The binder covers a patch of strands and adjoining loops on a T9SS type A sorting domain-containing protein from a Bacteroidota bacterium. This surface mixes hydrophobic side chains with lysines and a glutamate. The binder is a 120-residue nanobody. All structures and binding effects described here are computed, and none has been measured.

Target: MVKIYPNPTHQNLTIEGDNLKTIRITDLLGREVFRKELQPKMSRQQIELPVLHSGVYLYTIHTINDTKSGKLLIE

Starting nanobody: DVQLVESGGGLVQPGGSLRLSCAASGDTIKDYLLGWYRQAPGKQRELVATITPKGSTLYADSVKGRFTISRDNAKNTVYLQMNSLRPEDTAVYYCNADDLSDPYGSGDYWGQGTLVTVSS

Backbone model:
Amino acid sequence: MVKIYPNPTHQNLTIEGDNLKTIRITDLLGREVFRKELQPKMSRQQIELPVLHSGVYLYTIHTINDTKSGKLLIE
Amino acid sequence: DVQLVESGGGLVQPGGSLRLSCAASGDTIKDYLLGWYRQAPGKQRELVATITPKGSTLYADSVKGRFTISRDNAKNTVYLQMNSLRPEDTAVYYCNADDLSDPYGSGDYWGQGTLVTVSS
Repeated sequence: MVKIYPNPTHQNLTIEGDNLKTIRITDLLGREVFRKELQPKMSRQQIELPVLHSGVYLYTIHTINDTKSGKLLIE
Repeated sequence: DVQLVESGGGLVQPGGSLRLSCAASGDTIKDYLLGWYRQAPGKQRELVATITPKGSTLYADSVKGRFTISRDNAKNTVYLQMNSLRPEDTAVYYCNADDLSDPYGSGDYWGQGTLVTVSS
């Protein structure tokens, strides 16, 4: 089970889960603004995003067995 | 658990106006990200407008200047005022409420939709 927080955030995200592989973030037009390979052996990882315009984005997190998607609010 | 019920759809002539309402029950939505989406036949669902808990708004380019999203937290309701309607605005309109503070992402709720038809 994957957790992602805080949401809203300015630049910092924490991702918790097993077998984490990648995170991808797009704007609402589908343009990729961030992508990172995660460390599958670490169940809790902190990520610093680039400076993004305030607004709503979409994240997709891939694990070995699952994909989790949702909205991310940058403020 | 949140339930969303849209209303206000209907048949309207080009250039007309409609006001959509989306009433939420089961939780207060004041801290939720709220939005309206639409889906025309044979097309994918697309964003129309969002409004954040702090009141910041975002609109699709195709509706900017014609549509206004608003929220009334006391009534647990989100609205979409649609002015200067065009035939290409014809779609089923869906209300969305998303509790972003849920770290598991389980707080994403959708209504069943209300049909808007713009035709002369």

Residues are numbered sequentially along each chain, without an antibody numbering scheme. Every mutation is in the binder and is compared with the baseline, the best design so far.

## Trial 1: positions 58 and 100

Q: What happens with L58N+L100H, in CDR2 and CDR3?

A: A large loss is predicted. Binder L58 only grazes target L28, while L100 rests against target N7, K71 and L73. The variant cannot be placed reliably. A polar ring may suit the leucine's site poorly, but either mutation could be responsible.

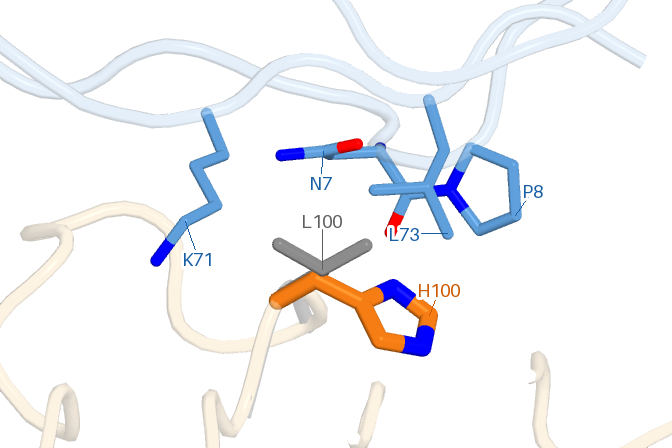
L100H beside target N7, P8, K71 and L73, with the old side chain gray, the new one orange and target residues blue. Each close-up shows one of several predicted models, with close polar atoms joined by dashes; only those that persist from model to model count as bonds in the text.

## Trial 2: positions 100 and 103

Q: How does L100R+P103F, both in CDR3, fare?

A: It is strongly disfavored by the calculation, and its binding geometry is uncertain. Binder P103 lies against target K3 and Y5 and shares a backbone hydrogen bond with I4. Phenylalanine could disturb that arrangement, while arginine would bring positive charge near target K71.

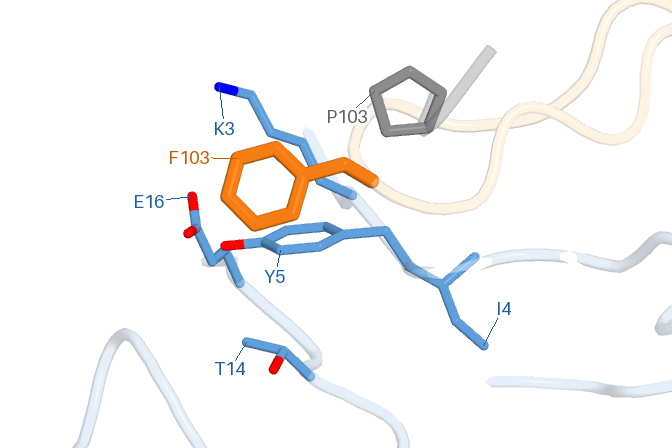
P103F, laid onto the earlier design's pose, with target K3, I4 and Y5.

## Trial 3: positions 52 and 108

Q: What follows from T52I+D108P, in CDR2 and CDR3?

A: The pair is predicted to be very damaging. Binder T52 contacts target L73, and D108 forms a salt bridge with target K71. Proline removes that charge and constrains the backbone, a plausible cause, though no dependable complex emerges and isoleucine may contribute.

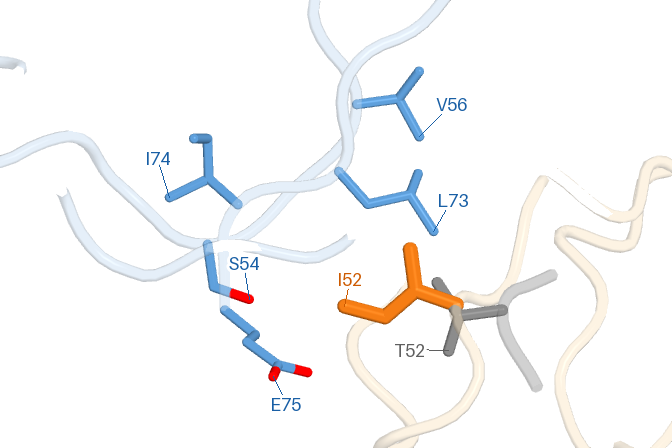
T52I with target V56, L73 and E75.

## Trial 4: position 105

Q: What does G105K do in CDR3?

A: It is predicted to be harmful. Like glycine, the lysine only brushes target K68, but its neighbors suffer. Binder P103 loses its backbone bond to target I4 and its contact with Y5, and binder Y104 loses its backbone bond to K68. The loop may need glycine's conformational freedom.

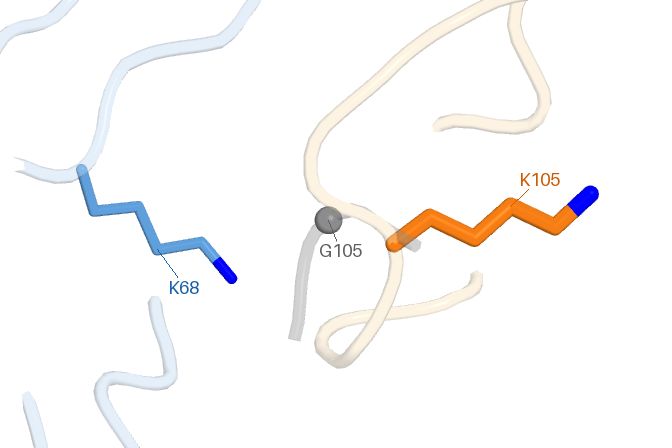
G105K near target K68.

## Trial 5: positions 100 and 101

Q: How does L100I+S101H in CDR3 compare?

A: It is predicted to be tolerated, with essentially no change. Binder I100 keeps contact with target N7 and L73, trades K71 for P8, and adds a backbone hydrogen bond to N7. H101 stays peripheral, as serine was. Another aliphatic residue appears to fit at 100, but the baseline stays.

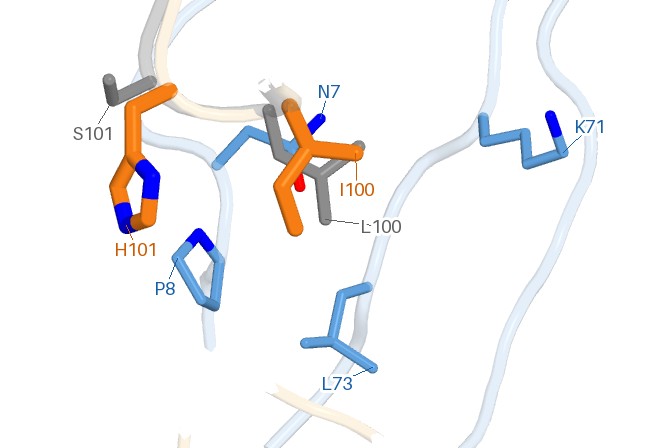
L100I+S101H with target N7, P8, K71 and L73.

## Trial 6: position 98

Q: What is the effect of D98S in CDR3?

A: The variant is predicted to bind more weakly. Binder D98 forms a salt bridge with target K71, where serine offers only a hydrogen bond. Since the contact survives, the missing negative charge is the likely cause.

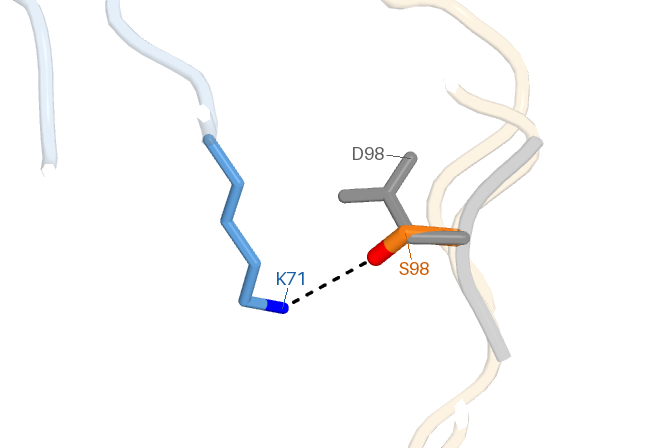
D98S beside target K71.

## Trial 7: position 100

Q: What about L100E in CDR3?

A: This single mutation brings a large predicted loss. Leucine's contacts with target N7, K71 and L73 give way to an unresolved binding mode. Glutamate might seem a natural partner for K71, but the site probably needs nonpolar surface against L73 and the lysine's hydrocarbon stem.

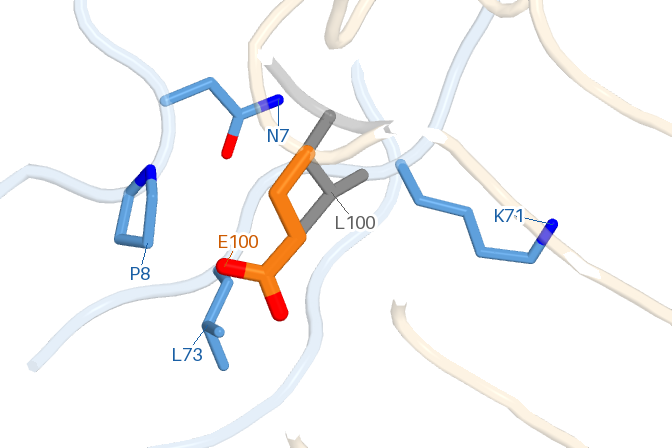
L100E, laid onto the earlier design's pose, with target N7, P8, K71 and L73.

## Trial 8: position 105

Q: Where does G105E leave CDR3?

A: It is disfavored by the calculation. The glutamate merely skims target K68, as glycine does, and forms no salt bridge, so the contacts do not explain the loss. With both charges faring poorly here, giving up glycine may be what matters.

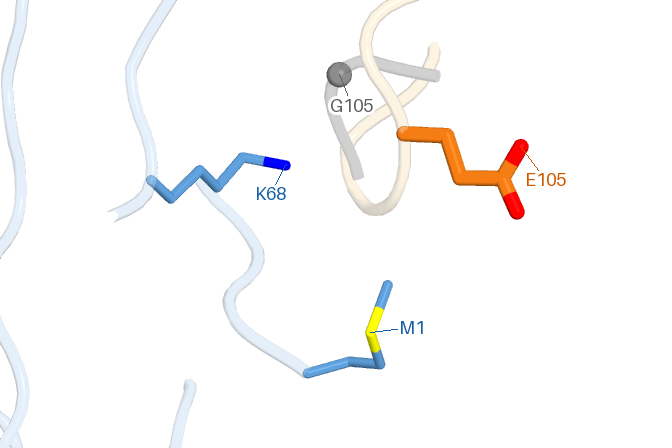
G105E near target M1 and K68.

## Trial 9: position 96

Q: What comes of N96L at the base of CDR3?

A: The mutation is predicted to be damaging. Binder N96 hydrogen-bonds to target K71, whereas leucine can only lean against it, and binder L33 loses its own contact with K71. The lysine's charged tip seems to need a polar partner here.

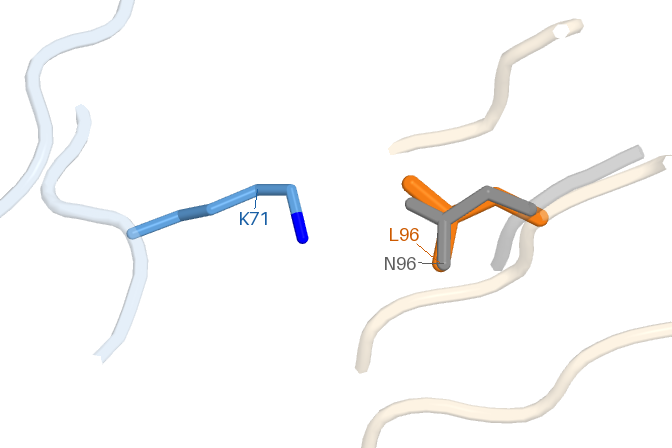
N96L beside target K71.

## Trial 10: positions 52, 100 and 104

Q: How does T52S+L100G+Y104N, spanning CDR2 and CDR3, perform?

A: Much weaker binding is predicted, without a trustworthy structure. Binder T52 and L100 both meet target L73. Y104 covers target M1 and K3, hydrogen-bonds to K3, and bonds through its backbone to K68. All three side chains shrink, probably sacrificing buried surface, though their shares cannot be separated.

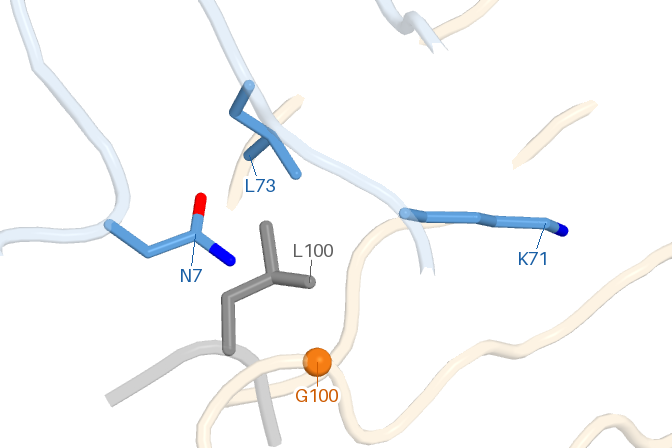
L100G with target N7, K71 and L73.

## Trial 11: positions 53, 58 and 98

Q: What results from P53Y+L58K in CDR2 together with D98T in CDR3?

A: The calculation strongly disfavors the combination. Binder Y53 reaches target P8 and L73 and hydrogen-bonds to E75, where proline only grazed L73. K58 bonds to the backbone of target S54. However, T98 replaces the salt bridge to target K71 with a hydrogen bond and packing, and binder K54 stops packing against E75. The new contacts may not repay those losses.

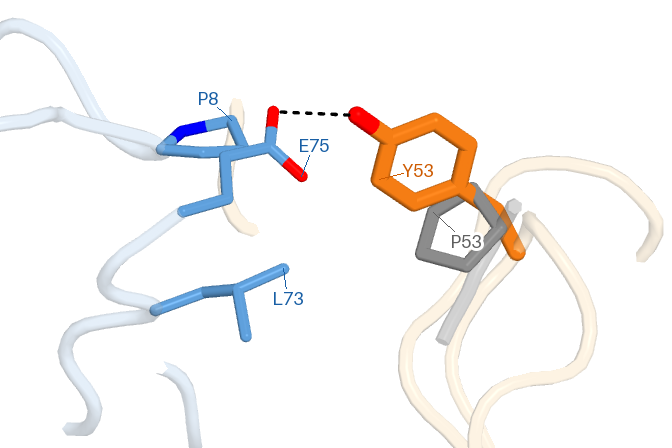
P53Y with target P8, L73 and E75.

## Trial 12: positions 54 and 104

Q: What does K54P+Y104R, in CDR2 and CDR3, bring?

A: It is predicted to be very harmful, and no credible complex is found. Proline cannot keep binder K54's salt bridge to target E75. Arginine replaces the ring lying over target M1 and K3 with a positive charge near K3 and K68. Either change might suffice.

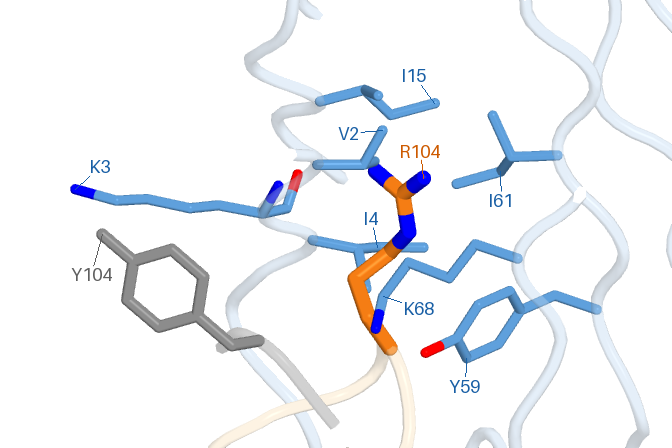
Y104R, laid onto the earlier design's pose, with target K3, I4 and K68.

## Trial 13: position 58

Q: What is the outcome of L58E in CDR2?

A: It is predicted to be helpful. Where leucine hardly reaches target L28, glutamate accepts a hydrogen bond from the backbone of target V56. Putting an underused position to work plausibly explains the gain. L58E enters the baseline.

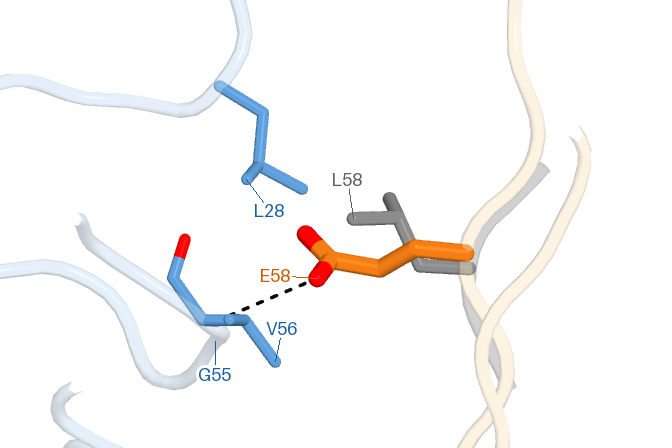
L58E with target L28, G55 and V56.

## Trial 14: positions 100, 104 and 105

Q: How does CDR3 respond to L100F+Y104L+G105Y?

A: A large predicted loss follows, and the binder's placement becomes unreliable. Phenylalanine adds bulk beside target N7, K71 and L73, leucine removes the ring against target M1 and K3, and tyrosine replaces the flexible glycine. Shape seems to matter beyond hydrophobicity, though no single mutation is isolated.

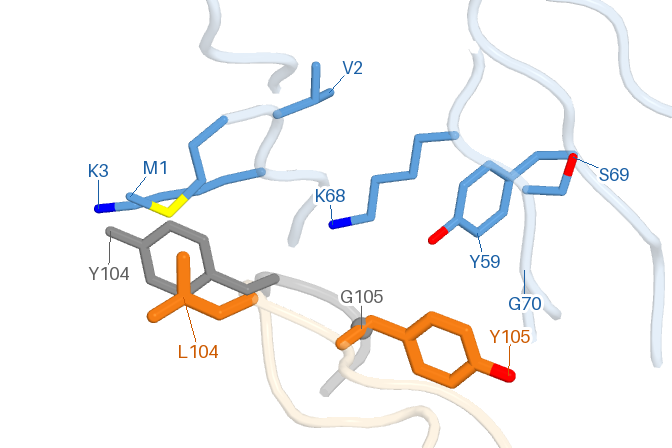
Y104L+G105Y with target M1, K3 and K68.

## Trial 15: position 33

Q: What happens with L33E in CDR1?

A: The variant is predicted to bind far more weakly. Binder L33 sits against target V56 and K71, while the glutamate version yields no convincing arrangement. As at position 100, a nearby lysine probably cannot offset putting charge into a nonpolar contact.

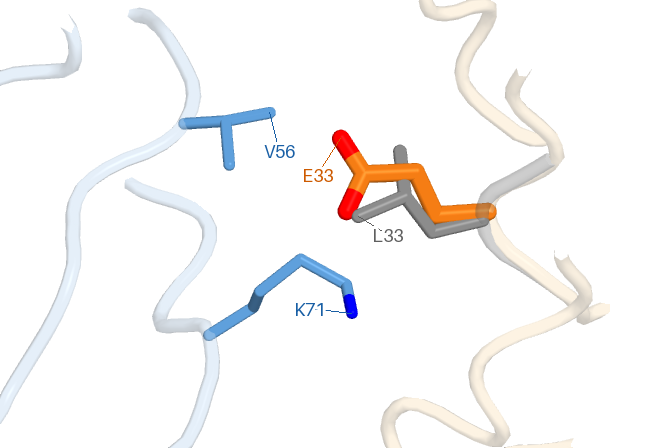
L33E, laid onto the earlier design's pose, with target V56 and K71.

## Trial 16: positions 33, 100 and 101

Q: How does L33V+L100V+S101R, across CDR1 and CDR3, compare?

A: It is predicted to be advantageous. Binder V33 retreats to light contact with target V56, K71 and L73. V100 keeps N7 and K71, loses L73 and gains a backbone hydrogen bond to N7, while R101 only skirts N7 and P8. Binder E58 exchanges its bond to V56 for packing against target L28.

Smaller side chains may let the nanobody settle differently. The N7 bond is not a full explanation, since it also appears in trial 5 without a gain. All three mutations join the baseline.

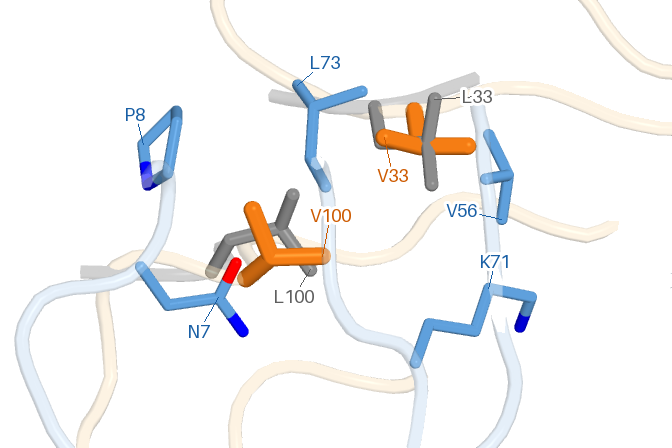
L100V+L33V with target N7, P8, V56, K71 and L73.

## Trial 17: positions 58, 101 and 105

Q: What does E58W+R101L+G105A, in CDR2 and CDR3, do?

A: The set is predicted to be harmful. Binder W58 still contacts target L28, and L101 remains peripheral. A105 gains a backbone bond to target K68, and binder V33 and Y37 engage target K71. Yet the backbone bonds from binder P103 to I4 and Y104 to K68 vanish, as with G105K. That makes alanine a suspect, though it is not tested alone.

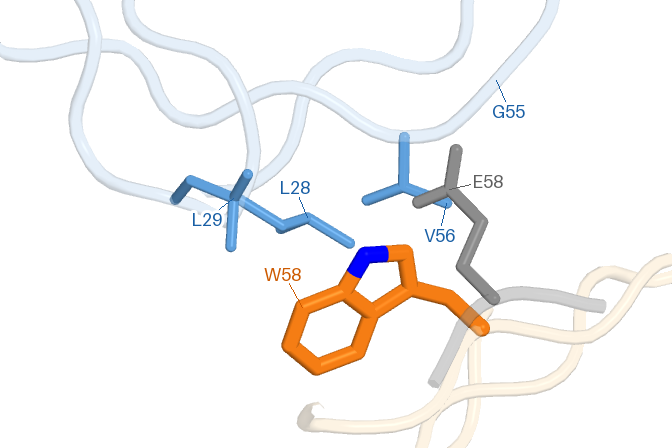
E58W with target L28, L29 and V56.

## Trial 18: positions 52 and 58

Q: What follows from T52V+E58Y, both in CDR2?

A: The variant is predicted to bind more tightly. The partners stay the same: target L73 for binder 52 and target L28 for binder 58. Valine swaps threonine's hydroxyl for a methyl, and tyrosine offers a ring in place of a carboxylate. Both plausibly suit leucine better, though neither can take sole credit. The pair is carried forward.

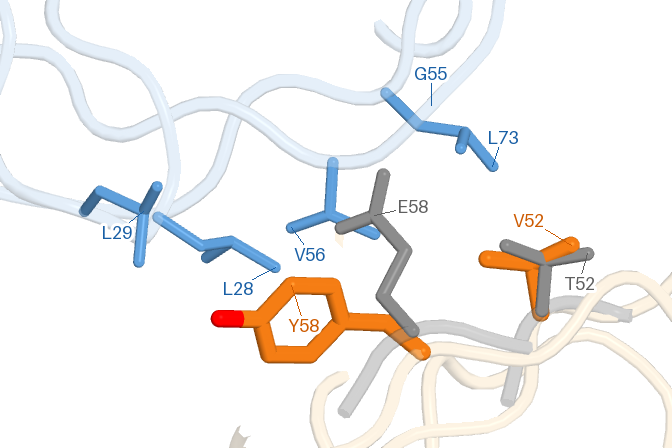
T52V+E58Y with target L28, L29, V56 and L73.

## The final design

The best design overall carries L33V+T52V+L58Y+L100V+S101R. It has a confidently modelled interface and is predicted to bind much more tightly than the starting nanobody.

Final nanobody: DVQLVESGGGLVQPGGSLRLSCAASGDTIKDYVLGWYRQAPGKQRELVATIVPKGSTYYADSVKGRFTISRDNAKNTVYLQMNSLRPEDTAVYYCNADDVRDPYGSGDYWGQGTLVTVSS

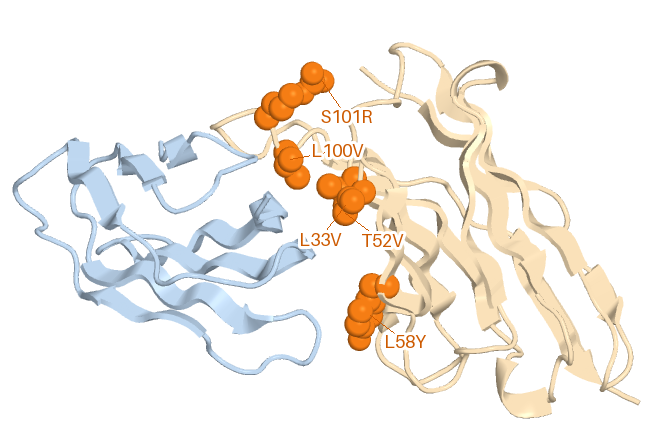
The final complex, with the target pale blue, the binder pale orange and side chains that differ from the start as orange spheres.

## What this target wants

The predictions favor surrounding target K71 with polar partners: binder N96 for a hydrogen bond, and D98 and D108 for salt bridges. Beside them, they favor modest aliphatic residues at 33 and 100, with valine at both in the final design. Glutamate at either position is strongly disfavored.

Along the target's first strand, the calculations favor keeping binder P103, Y104 and G105, which preserves packing against target M1, K3 and Y5 and backbone bonds to I4 and K68. Every replacement of G105 comes with a predicted loss. Evidence for P103, Y104, D108 and the salt bridge from binder K54 to target E75 rests on combined mutations.

The target's exposed leucines are best served, in these models, by nonpolar surfaces: binder V52 and P53 against L73, and Y58 with framework L47 against L28. Binder positions 58 and 101 appear to leave room for variation. The changes to avoid are those that bury charge in nonpolar contacts, strip K71 of its polar partners or disturb the CDR3 backbone bonds.